# Side-chain changes in a minibinder against a bacterial recombinase domain

The binder covers a largely helical surface, with adjoining strand and loop segments, where hydrophobic side chains lie among charged ones. This surface belongs to a bacterial resolvase/invertase-type recombinase catalytic domain-containing protein, and the binder is a three-helix minibinder of 91 residues. All structures and effects on binding described here are computed predictions, not laboratory measurements.

Target sequence: MRTKTVVIYARVSSIGDRQSTDRQVKDLTDYAVYQKMEVRKVFEEHISGAKKNDERPVLCEAIKYCKENRIDVLLVSELSRLGRNAFEVLASVKDLLDCGIHLYIQKEQFMLLDKEANHLCLLLS

Starting binder sequence: SAAAERAARHRRVLNKMRQIAREVEEELANPTPEQREDVRDGIRTVTDLKGHAERRLARAEREGISPELRQELRELVEVYAELERRLEGLL

Initially, binder helix 1 lies against target Leu79, Ala86, Glu108 and Phe110, helix 2 runs past target Leu90, Lys94 and Asp98, and all three helices meet target Phe87. Each trial alters the running best and is compared with it. A change is carried forward only where stated.

Trial 1. Val13Leu, in helix 1, leaves predicted affinity essentially unchanged. Both side chains rest against target Phe110, so the position appears to tolerate a larger aliphatic group without profiting from it.

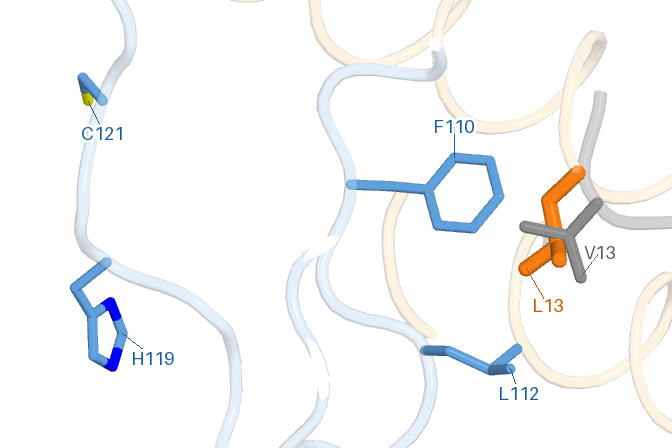
Val13Leu near target Phe110 and Leu112, with the old side chain gray, the new one orange and target residues blue. These views use one predicted model apiece and draw its polar contacts as dashes; the text counts only contacts that most of the models share.

Trial 2. Ile20Met, in helix 1, greatly increases predicted affinity and is carried forward. Isoleucine touches target Ala86, while the longer, unbranched methionine also reaches Val89. The binder shifts, bringing its Arg6 and His10 onto target Phe110 and its Arg12 into a salt bridge with target Glu108. The gain may therefore reflect better seating of the whole helix.

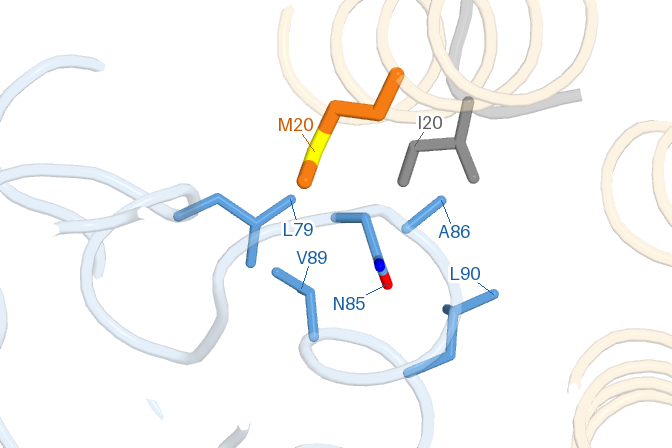
Ile20Met among target Leu79, Ala86, Val89 and Leu90.

Trial 3. Val13Ala ranks far lower. In the running best, valine contacts target Ile105, Glu108 and Phe110, but alanine retains only Phe110. The binder moves, and its Met17 leaves target Leu79, among other losses. A methyl group is probably too small to fill this site.

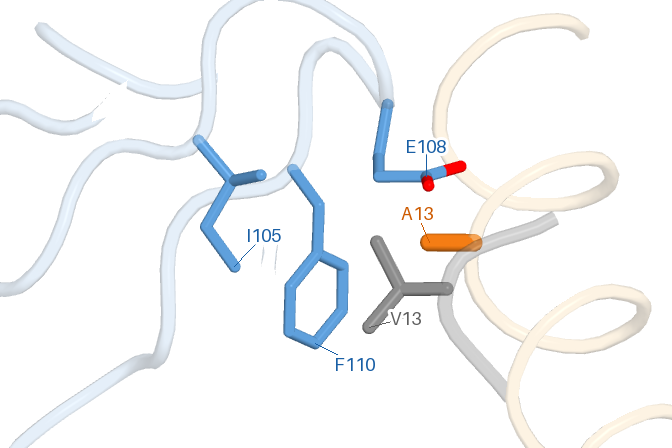
Val13Ala beside target Ile105, Glu108 and Phe110.

Trial 4. With Met17Gln in helix 1, the design is predicted to bind much more weakly. Glutamine still meets target Leu79, as methionine does, although the pose changes. Because the two are similar in length, the likely cost is a polar amide placed against a hydrophobic side chain.

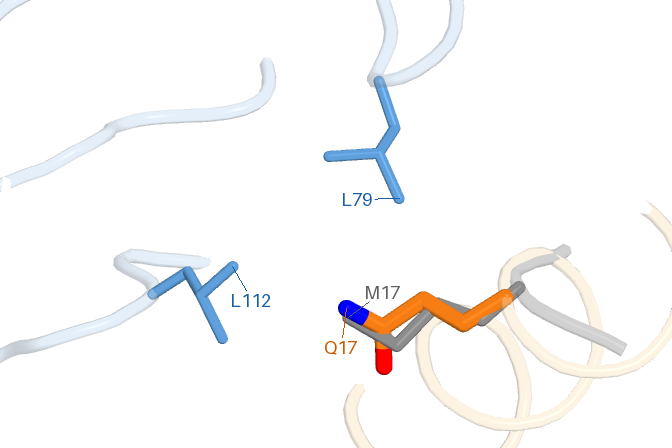
Met17Gln with target Leu79 and Leu112.

Trial 5. His52Gln, in helix 2, is expected to reduce affinity. Glutamine preserves histidine's contact with target Leu97 and adds a hydrogen bond to target Asp98. However, binder Asp48 now lies close to that same aspartate, and repulsion or the loss of the ring may outweigh the new bond.

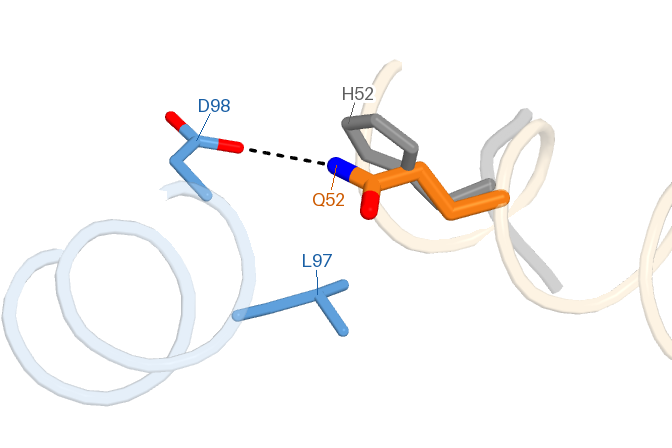
His52Gln beside target Leu97 and Asp98.

Trial 6. Predicted affinity decreases with Arg9Asn in helix 1. Arginine lies along target Gln109 and Phe110, whereas asparagine keeps Phe110, gives up Gln109 and hydrogen-bonds to the target Met111 backbone. In the altered pose, binder Arg6 and His10 leave target Phe110, suggesting that the long side chain helps position this end of the helix.

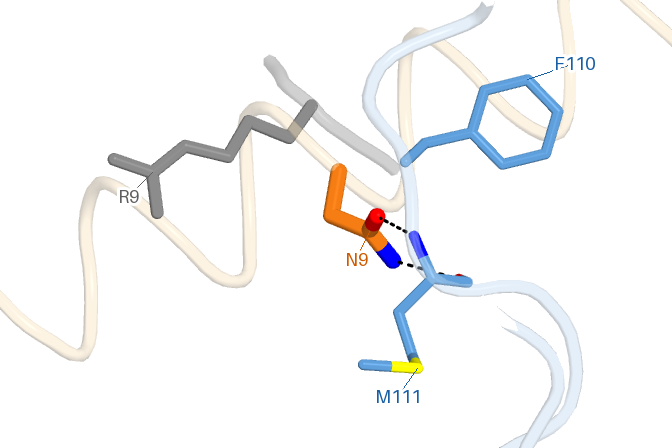
Arg9Asn near target Phe110 and Met111, with the old binder superimposed on the new pose.

Trial 7. His52Tyr sharply decreases predicted affinity. Tyrosine exchanges the contact with target Leu97 for contacts with Asp98 and Lys115, including a hydrogen bond to the aspartate. The larger ring seems to displace the binder, whose helix 1 loses packing against target Phe110 and Ile105.

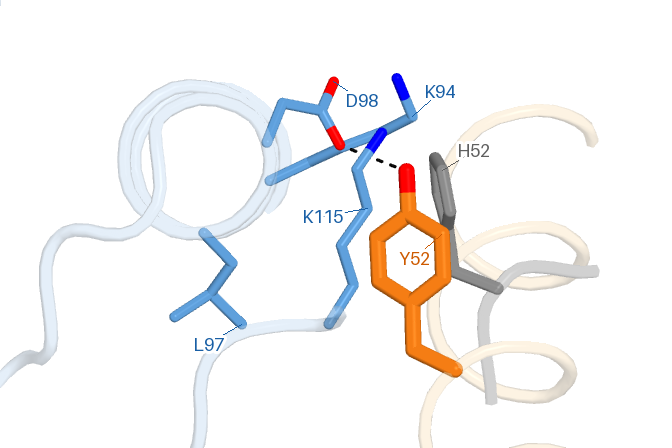
His52Tyr among target Lys94, Leu97, Asp98 and Lys115.

Trial 8. Leu49Phe, in helix 2, ranks far below the running best. Leucine sits against target Leu90 and Lys94, but the variant cannot be placed reliably on the target. The rigid ring may be too bulky here, though there are no dependable contacts to confirm this.

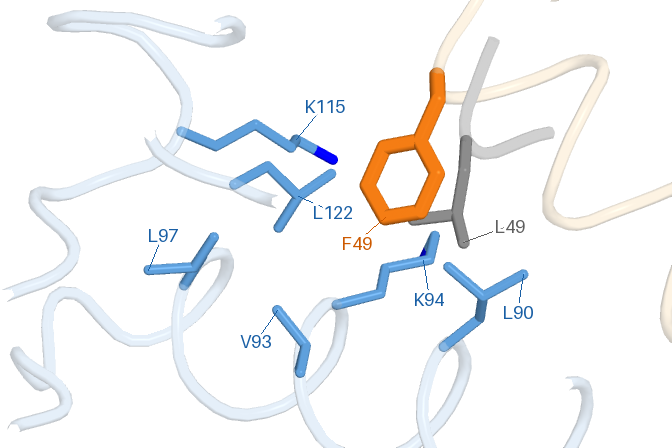
Leu49Phe with target Leu90, Val93, Lys94 and Leu97.

Trial 9. Thr45Trp, in helix 2, is expected to reduce affinity greatly. Tryptophan keeps threonine's target partners, Leu90 and Lys94, and adds Phe87 and Ala91. Yet the binder shifts, separating its Val13 from target Ile105 and its Met17 from target Leu79. The extra local packing apparently comes at the expense of helix 1.

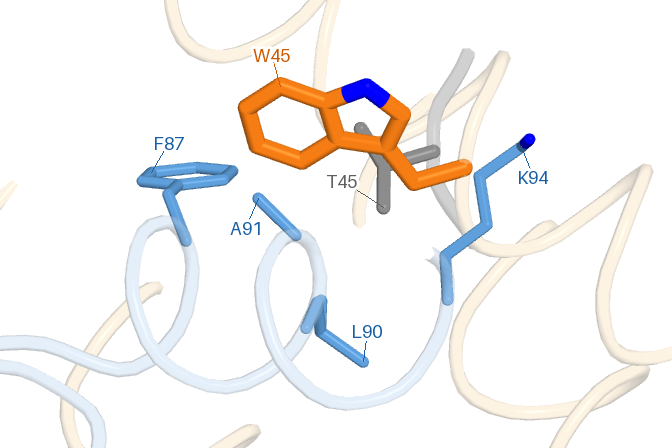
Thr45Trp among target Phe87, Leu90, Ala91 and Lys94.

Trial 10. The helix 2 variant Val39Trp is predicted to bind far more weakly. The indole finds no partner beyond target Phe87, which valine already touches. Its bulk probably forces the accompanying movement, in which binder Arg9, His10 and Val13 part from target Gln109, Phe110 and Ile105, respectively.

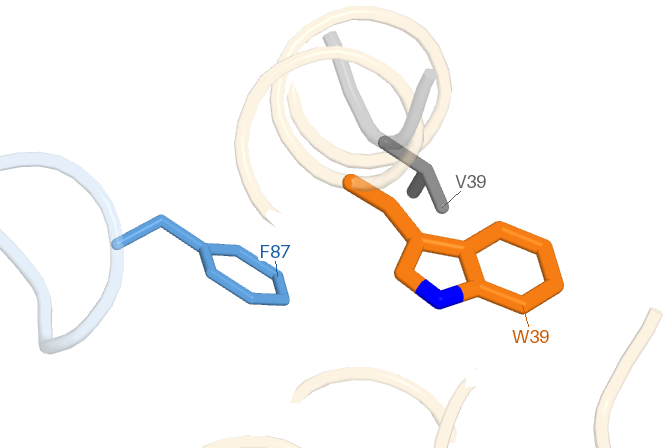
Val39Trp beside target Phe87.

Trial 11. Arg9Ile ranks lower. Isoleucine maintains the contact with target Phe110 but not Gln109, and a shift again takes binder Arg6 and His10 off the phenylalanine. Since polar and hydrophobic replacements fare similarly, arginine's reach or charge is plausibly what matters.

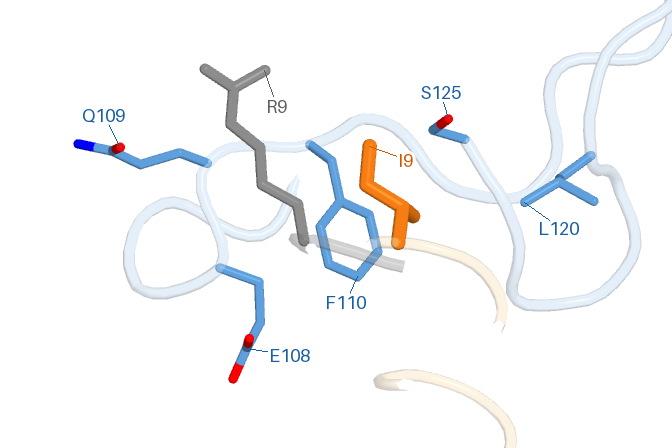
Arg9Ile near target Glu108, Gln109 and Phe110.

Trial 12. Met20Gln causes a large decrease in predicted affinity. Glutamine abandons target Ala86 and Val89 for Leu124, where it hydrogen-bonds to the backbone. The binder repositions, and its Val13 loses target Ile105 and Glu108. The nonpolar patch that accommodates methionine appears poorly suited to an amide.

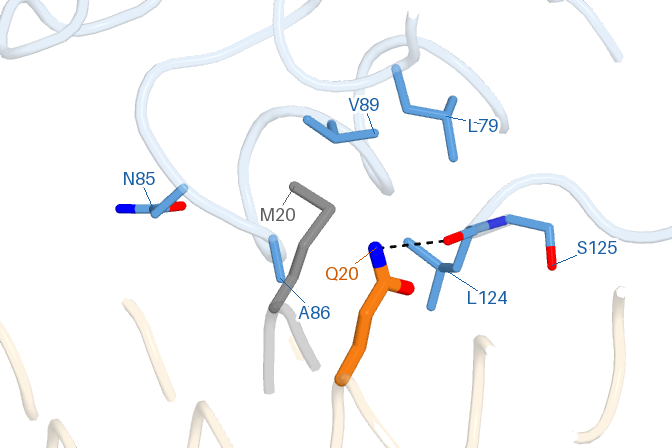
Met20Gln with target Ala86, Val89 and Leu124.

Trial 13. Ile65Val, in a binder loop, ranks about level with the running best. Isoleucine has no consistent target partner in that design, and valine only grazes target Asn118. Removing a carbon at this peripheral site seems to matter little.

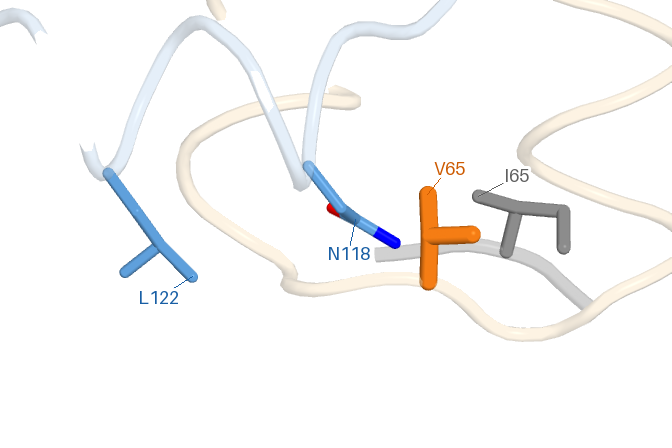
Ile65Val near target Asn118 and Leu122.

Trial 14. Asp38Glu, in helix 2, is expected to enhance affinity and joins the running best. Aspartate scarcely reaches target Phe87, whereas glutamate lies against the ring, and binder Leu69 also gains contact with target Ala117. The added methylene probably supplies reach and nonpolar surface while preserving the charge.

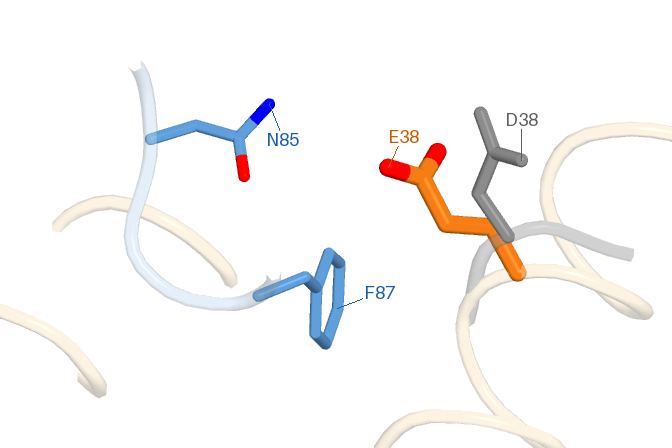
Asp38Glu beside target Asn85 and Phe87.

Trial 15. With His10Arg in helix 1, predicted affinity decreases. Either residue contacts target Phe110, but binder Glu72 loses its own contact with that ring. The compact imidazole may fit this cluster better than a long, charged side chain.

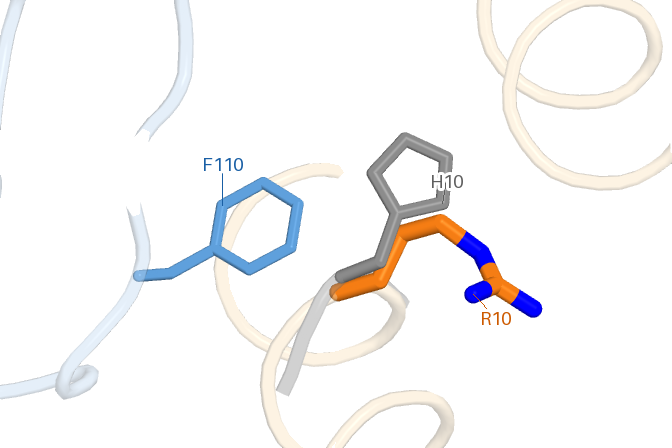
His10Arg beside target Phe110.

Trial 16. Leu87Phe, in binder helix 3, is predicted to bind more tightly and is retained. Leucine touches only target Phe87, while the new ring also reaches target Leu90, plausibly extending the hydrophobic interface. Binder Met20 gains target Leu79, and binder Glu38 forms a salt bridge with target Arg84 and a hydrogen bond with target Asn85. These gains appear to outweigh the lost salt bridge between binder Arg12 and target Glu108.

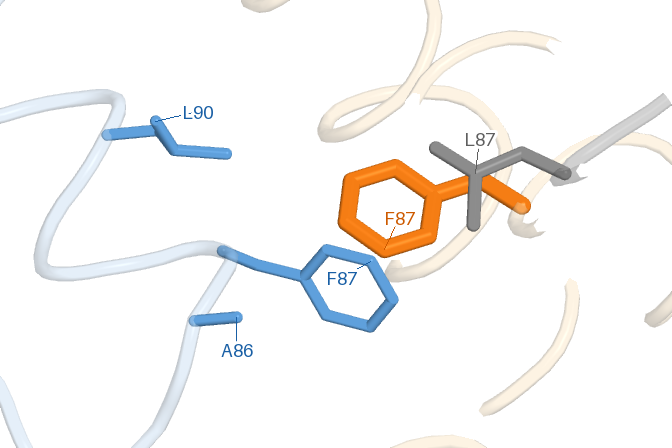
Binder Leu87Phe with target Ala86, Phe87 and Leu90.

The best design overall combines Ile20Met, Asp38Glu and Leu87Phe. It ranks far higher than the start, and its interface is predicted with confidence.

Final binder sequence: SAAAERAARHRRVLNKMRQMAREVEEELANPTPEQREEVRDGIRTVTDLKGHAERRLARAEREGISPELRQELRELVEVYAELERRFEGLL

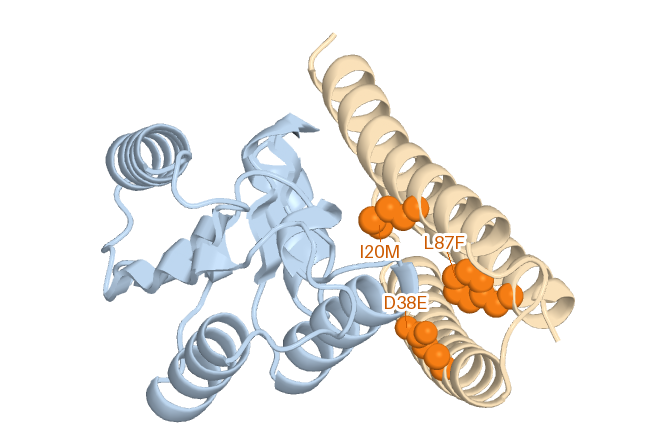
The final complex, with the target pale blue, the binder pale orange and the side chains that differ from the start as orange spheres.

Against this target, the predictions favor a binder that covers two hydrophobic regions at once. Around target Leu79, Ala86, Phe87, Val89 and Leu90, they prefer flexible, nonpolar methionines at binder positions 17 and 20, an aromatic ring at 87, and a glutamate at 38 that can also reach target Arg84. Around target Ile105 and Phe110, they prefer an aliphatic residue larger than alanine at binder position 13, supported by arginine at 9 and histidine at 10.

Along binder helix 2, the predictions favor keeping the moderately sized Val39, Thr45, Leu49 and His52. They disfavor larger aromatics at those positions, glutamine at 17, 20 or 52, and shorter side chains at 9. An added hydrogen bond or broader local packing is not enough to raise predicted affinity in these variants when helix 1 loses its seating on the target.